Minibinder design against a Selenomonas zinc finger protein

The target was a YgiT-type zinc finger domain protein from Selenomonas, possibly just one domain of it. Its site comprised a helix, neighbouring strands and several loops, faced by the first and third helices of an 83-residue binder.

Target sequence: MKNCTFCKGTTKDGFSTFTVDLENCVIVIRNVPSQICEQCGETYYSTEVMQQLFRIAQDVRHNMTEIVIVNYQTAA

Starting binder: SSDEDDEAIDSEAREFSELLEAAKKAKSRERLRRIADRFEELLRRFRRRVARRNREARVLYALMAEFFDPFLKQIDRELRERS

Backbone model:
């Protein structure tokens, strides 16, 4: 159990959508394991999940489309 | 010309990943601050080169820049909770 650094509320395990808007495309990664603040909704990712998100984003950046939507579980 | 650029891009991605691993292992906020300084330096070096590089380099820089701040904030959060 971790505290939210924004509002000091309690965070809970859950899933969220990670989105990054790059020059050439929008990358949407769904169902990302996350910690979500019960009070303010601020979302946190563990460092291991963030490394995986970075790797997934690197892998999909080669696509020549305007938007890429992947599932974290299957993209990992 | 493009071969050397591709190798430099791979090197910067590798350095970024190594810094992420080091930050995960940081046991003090002082060490994390030093690692953050190295991230800043890497981003500055890459930013200076990205304007004259291909699209792939610009995309990689954008990814690094997007992940930098939230990653360090999460590590700092975890360090505070451990101490």
């Amino acid at each position: 159990m971790k505290n939210c650094t924004f509002c000091k509320g309690t965070t809970k395990d859950g899933f969220s959508t990670f989105t990054v808007d790059l020059e050439n495309c929008v990358i949407v990664i769904r169902n990302v394991p996350s910690q979500i603040c019960e009070q303010c909704g601020e979302t946190y990712y563990s460092t291991e999940v963030m490394q995986q998100l970075f790797r997934i984003a690197q892998d999909v950046r080669h696509n020549m489309t305007e938007i890429v939507i992947v599932n974290y579980q299957t993209a990992a | 010309s493009s071969d050397e650029d591709d190798e430099a891009i791979d090197s910067e991605a590798r350095e970024f990943s190594e810094l992420l691993e080091a930050a995960k292992k940081a046991k003090s906020r002082e060490r994390l601050r030093r690692i953050a300084d190295r991230f800043e330096e890497l981003l500055r070096r890459f930013r200076r080169r990205v304007a004259r590089r291909n699209r792939e380099a610009r995309v990689l820089y954008a990814l690094m820049a997007e992940f930098f701040d939230p990653f360090l904030k999460q590590i700092d959060r975890e360090l505070r909770e451990r101490s």

No binder was made or tested, and all structures and outcomes were computed. Each design was compared with the working design, the best so far. Swaps always refer to binder positions.

1. The first design swapped A to R at position 62 and P to Q at position 70. The alanine had grazed target L22, and the proline lay against target M50. Against the start, the pair likely won on binding and was kept. R62 just reached target E23, and Q70 met target Y45. Removing a proline may have steadied the third helix, though neither swap was isolated.

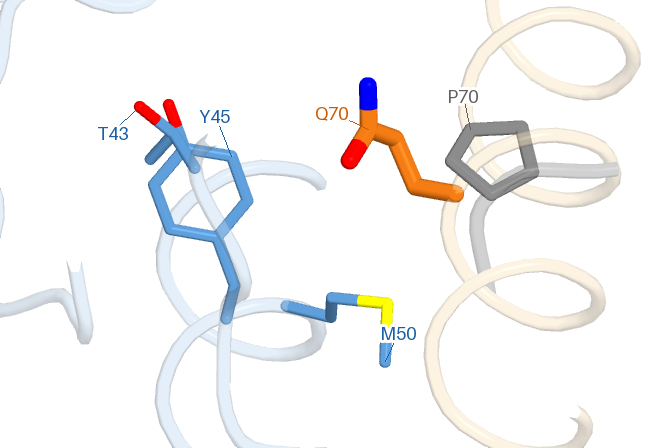
P to Q at position 70 beside target T43, Y45 and M50, with the old side chain gray, the new one orange and target residues blue. Here and below, any dashes link polar atoms that lie close in one sampled model; the text follows the consensus of the predictions, so the two can differ.

2. Next came E to D at position 56 and E to N at position 81. The former glutamate had formed a salt bridge with target R61, while the latter touched target K2 and hydrogen-bonded to the N3 backbone. The predicted outcome was a gain, and both were carried forward. The shorter side chains preserved these interactions, and N81 also packed against target N3, perhaps a snugger fit.

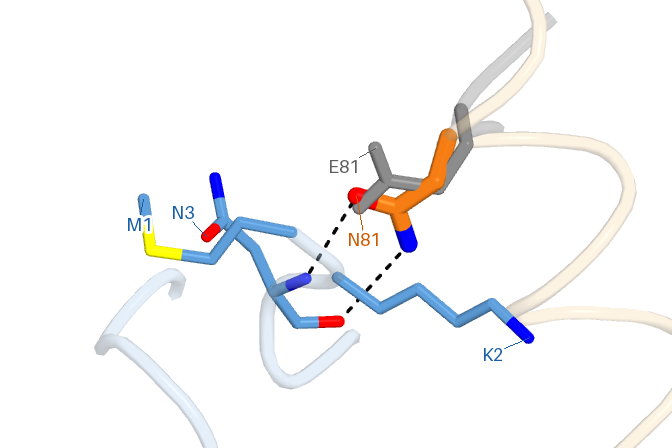
E to N at position 81, with target M1, K2 and N3.

3. This design combined F to M at position 71 with K to R at position 73. F71 had rested on target M50, and K73 had engaged target E42, Y44 and the T43 backbone. The variant lost much of its predicted affinity and was dropped. It could not be placed reliably on the target, so contacts offered no explanation.

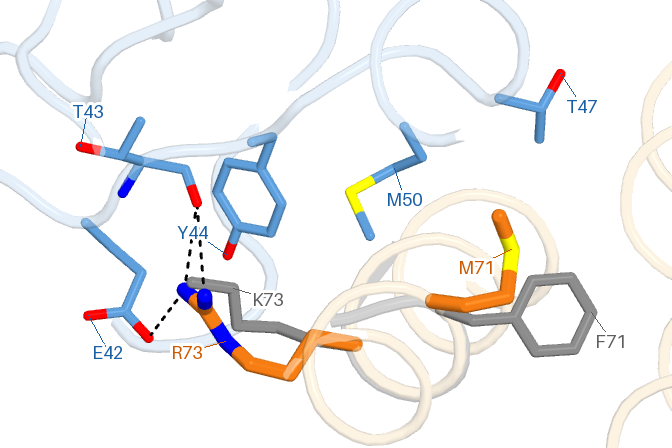
F to M at position 71 and K to R at position 73, with target E42, T43, Y44, T47 and M50.

4. The swap L to Q at position 20 changed a first-helix residue lying against target Q51 and F54. Modelled affinity fell sharply, and leucine stayed. Glutamine retained Q51 but missed F54. A polar amide probably suited this largely hydrophobic spot poorly.

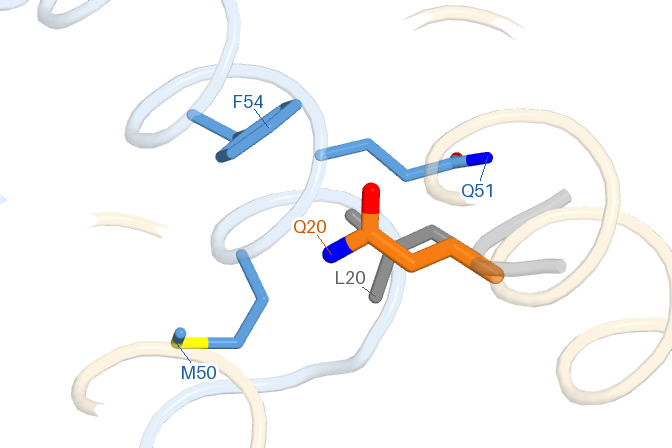
L to Q at position 20, with target M50, Q51 and F54.

5. With F to L at position 67, the run altered a ring set among target F18, M50, L53 and F54. The swap was predicted to favor complex formation and joined the working design. Leucine kept all but M50, which binder L20 picked up. The smaller hydrophobic side chain may have let the helices settle more closely.

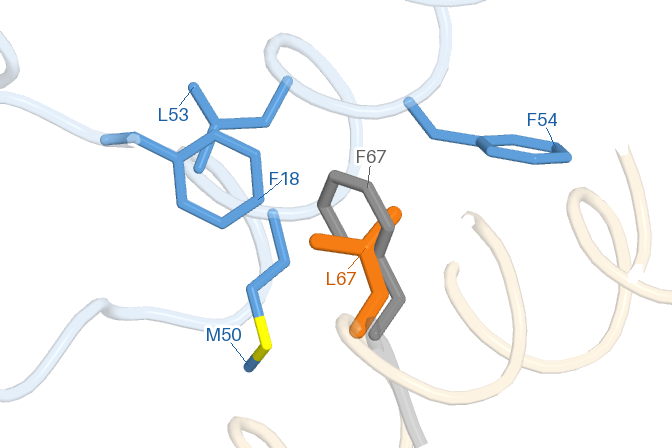
F to L at position 67, with target F18, M50, L53 and F54.

6. Here the swaps were F to D at position 16, which had contacted target F54, and N to S at position 81, which had held target K2 and N3. The design likely lost on binding by a wide margin and was discarded. D16 found no stable partner, and S81 lacked the backbone hydrogen bond. Either could have mattered, a charge being a poor replacement for aromatic packing.

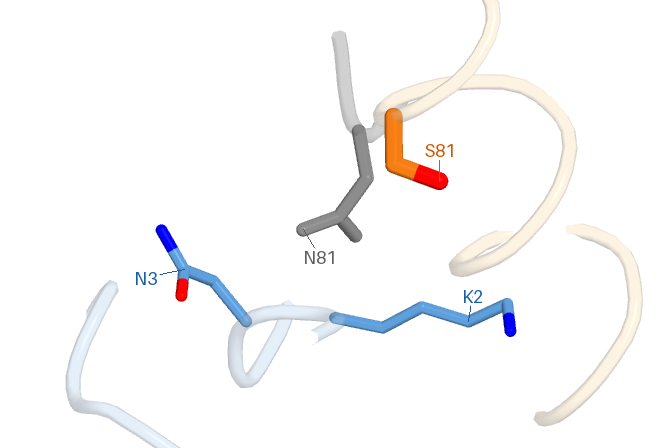
N to S at position 81, with target K2 and N3.

7. This design paired E to V at position 66 with K to F at position 73. E66 had lain on target F18 and V20, and K73 on target F6, E42 and Y44. The computed outcome was a large loss, so neither was kept. Both replacements still packed there, but phenylalanine could make neither the salt bridge to target E42 nor the hydrogen bond to the T43 backbone, a plausible cause.

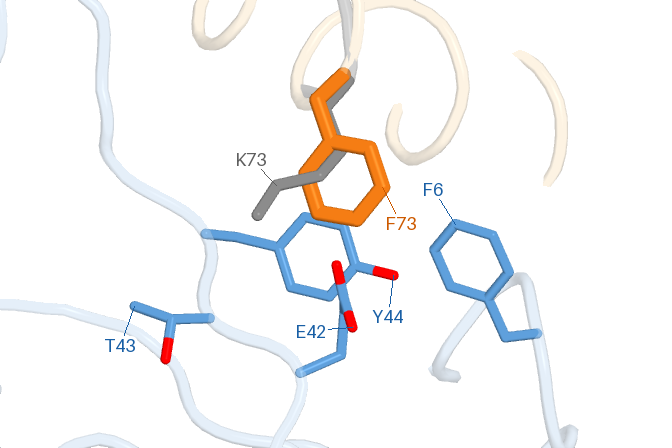
K to F at position 73, with target F6, E42, T43 and Y44.

8. Three swaps came together: R to V at position 55, Q to R at position 74 and R to Q at position 80. The old residues had touched target E23, Y45 and T5, respectively. The variant was predicted to lose considerable affinity and was set aside. V55 only brushed target N24, R74 shifted to target T47 and M50, and Q80 stayed on T5. This design alone could not apportion the loss.

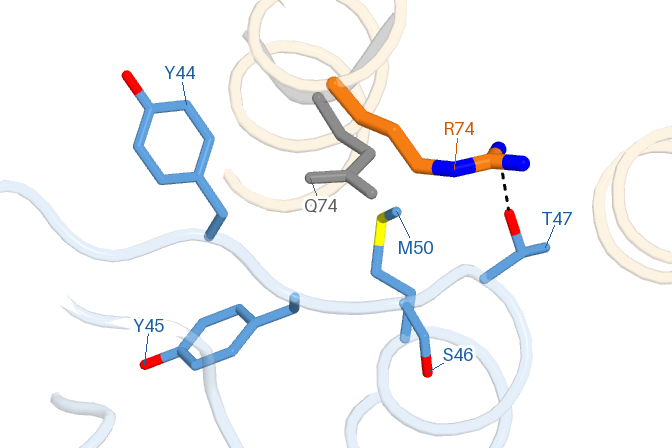
Q to R at position 74, with target Y44, Y45, S46, T47 and M50.

9. Next were R to F at position 62, previously against target L22 and E23, and Q to I at position 74, previously against target Y45. Predicted affinity dropped steeply, and the working design stood. I74 spread over target Y45, S46 and M50, but F62 made no lasting contact. Losing a positive charge beside acidic E23 may have contributed.

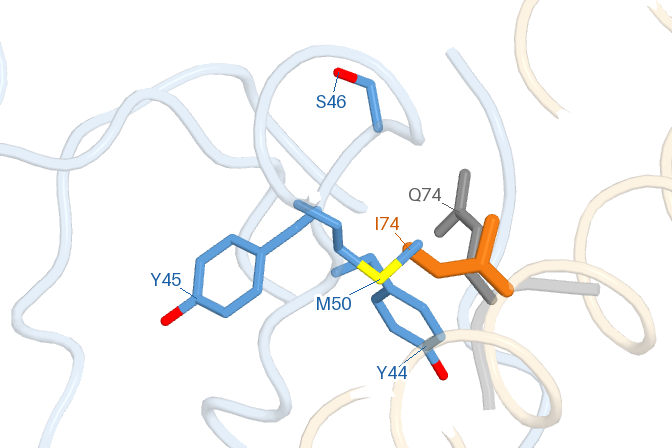
Q to I at position 74, with target Y44, Y45, S46 and M50.

10. This design carried I to D at position 9, Q to I at position 74 and R to M at position 77. I9 had grazed target R61 and Q74 had touched target Y45, while R77 spanned target K2, N3, T5 and Y44 and hydrogen-bonded to T11 and Q35. The set seemed to disfavor the modelled complex and was dropped. D9 lost touch, I74 made only glancing contacts, and M77 retained just target T5 and Y44. Reduced coverage there was one possible reason.

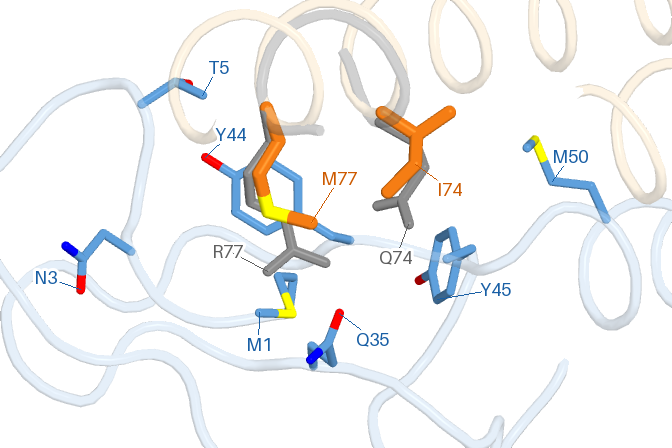
R to M at position 77 and Q to I at position 74, with target M1, N3, T5, Q35, Y44, Y45 and M50.

11. The swaps F to L at position 71 and D to E at position 76 changed residues that had rested on target M50 and skimmed target T5. The pair likely lost heavily on binding and was not retained. Both contacts survived, but binder L20 left target F54 and binder K24 lost its hydrogen bond to target Q51, suggesting a shifted first helix.

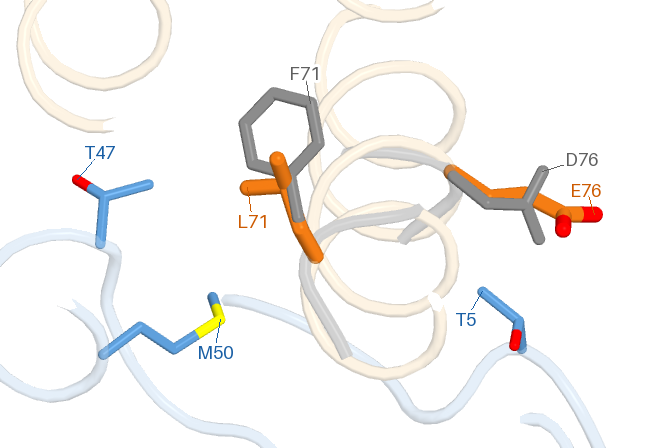
F to L at position 71 and D to E at position 76, with target T5, T47 and M50.

12. The lone swap F to T at position 71 revisited the contact with target M50. The predicted result was a large loss, and phenylalanine remained. Threonine still reached M50, yet binder K24 let go of target E48 and Q51. Since methionine and leucine had also appeared in much weaker predictions, the ring probably helped brace the binder's helices.

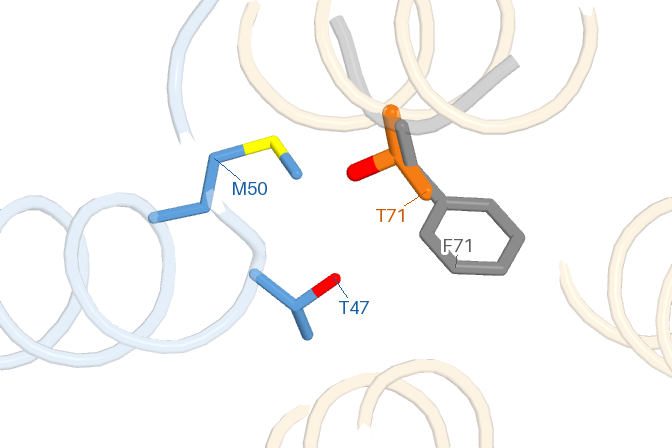
F to T at position 71, with target T47 and M50.

13. Then came K to P at position 24 and R to F at position 80. K24 had touched target T47 and E48 and hydrogen-bonded to Q51, and R80 had lain on target T5. Computed affinity was far lower, and the pair was dropped. F80 added target K8, but P24 kept only T47, and binder E21 also lost its bond to target Q51. Proline may have distorted the first helix.

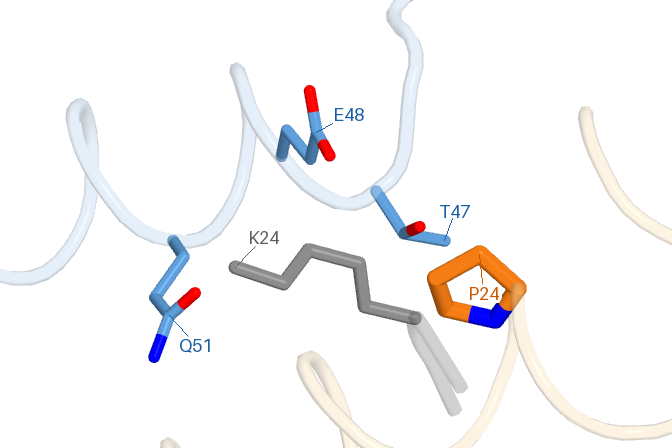
K to P at position 24, with target T47, E48 and Q51.

14. The swap R to V at position 55 now came alone, changing the arginine beside target E23. Predicted affinity fell, so arginine stayed. Valine barely reached target N24, and a long, positive side chain probably suited this acidic loop better.

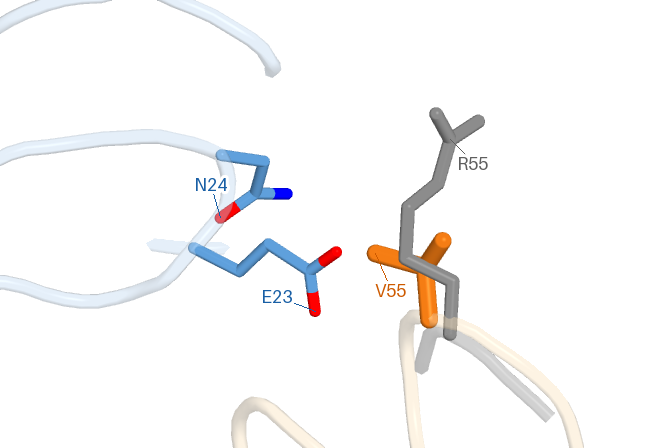
R to V at position 55, with target E23 and N24.

15. Likewise, R to Q at position 80 was tried alone, at the contact with target T5. It seemed to leave predicted binding about unchanged and was not adopted. Glutamine also lay on T5, so the charge appeared dispensable. With the previous design, this suggested that arginine at position 74 had deepened the loss in design 8.

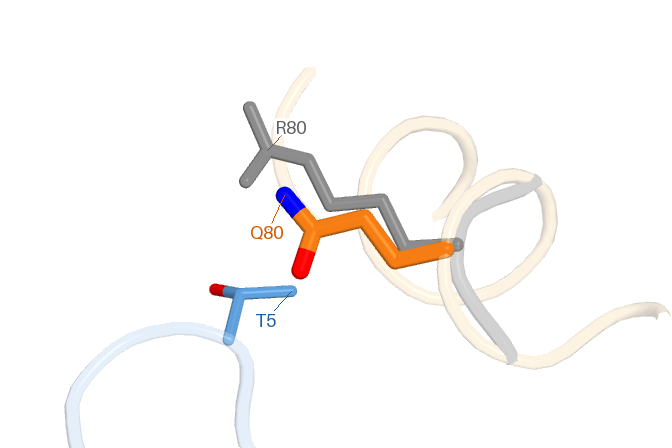
R to Q at position 80, with target T5.

16. This design joined V to S at position 59, R to F at position 77 and R to Q at position 80. V59 had touched target L22 and N24, R77 the patch around target Y44, and R80 target T5. It likely won on binding and became the working design. S59 hydrogen-bonded to target N24 and R61, while binder D56 engaged target R61 and H62. F77 covered target K2, N3, T5, T11, Q35 and Y44, and Q80 bonded to the N3 backbone. As the position 80 swap had been neutral alone, the polar network or the broad ring probably contributed more.

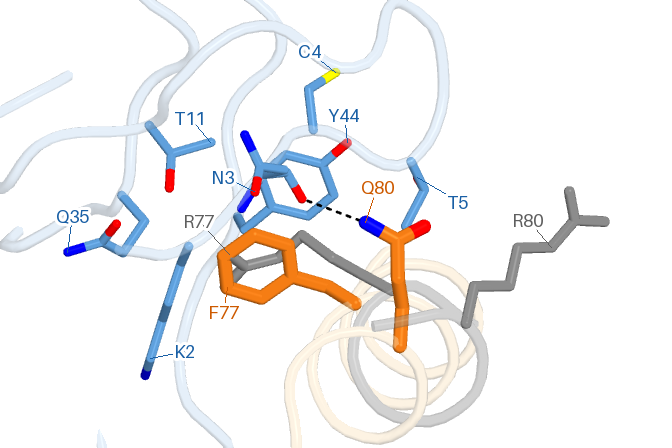
R to F at position 77 and R to Q at position 80, with target K2, N3, C4, T5, T11, Q35 and Y44.

17. Here the swaps were F to M at position 16, S to W at position 59 and R to E at position 62. F16 had touched target F54, S59 had bonded to target N24 and R61, and R62 had formed a salt bridge with target E23. The computed outcome was a large loss, and none was kept. M16 still met F54, but W59 replaced hydrogen bonds with packing, and E62 put a negative charge near target E23. Both changes plausibly hurt.

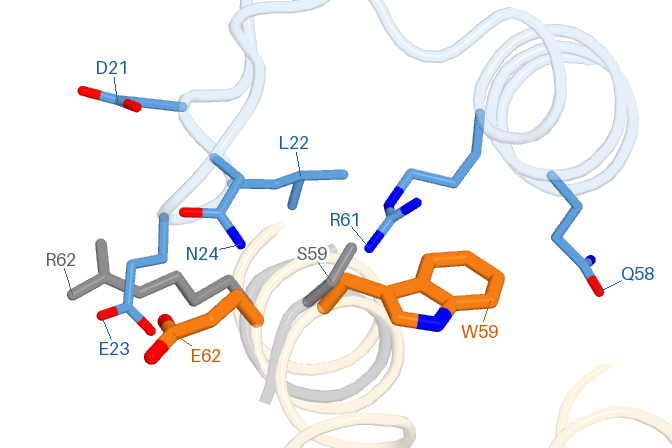
S to W at position 59 and R to E at position 62, with target D21, L22, E23, N24, Q58 and R61.

Design 16 was the overall best, with a confidently modelled interface and far better predicted binding than the start. It carried the swaps from designs 1, 2, 5 and 16.

Final binder: SSDEDDEAIDSEAREFSELLEAAKKAKSRERLRRIADRFEELLRRFRRRVARRNRDARSLYRLMAELFDQFLKQIDFELQNRS

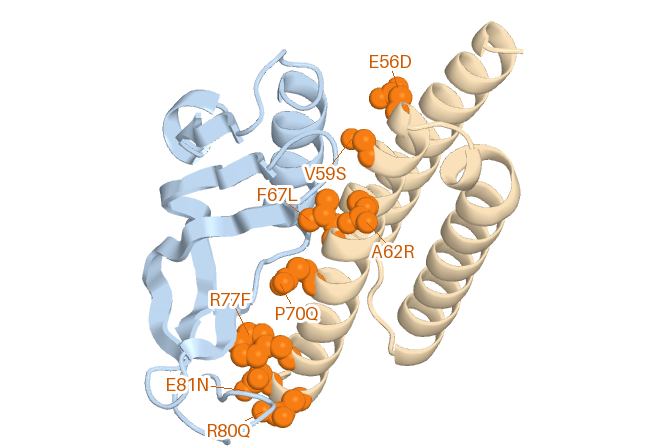
The final complex, with the target pale blue, the binder pale orange and side chains that differ from the start as orange spheres.

The predictions favored a hydrophobic centre, with binder F16, L20, L67 and F71 covering the surface around target M50 and F54. Leucine outdid phenylalanine at position 67, whereas position 71 appeared to need its ring. Around that centre they favored matched polar partners, though mostly on evidence from combined swaps: binder K24 at target Q51, R62 at target E23, K73 at target E42, and short D56 and S59 near target R61. Arginine was also preferred at position 55. Toward the target's N-terminus, the preferred design had Q70 and Q74 on target Y45, a broad side chain at position 77 and N81 bonded to the target backbone, while position 80 accepted arginine or glutamine. The predictions argued against polar residues in the centre, proline in the contacting helices, bulk at position 59 and negative charge beside target E23.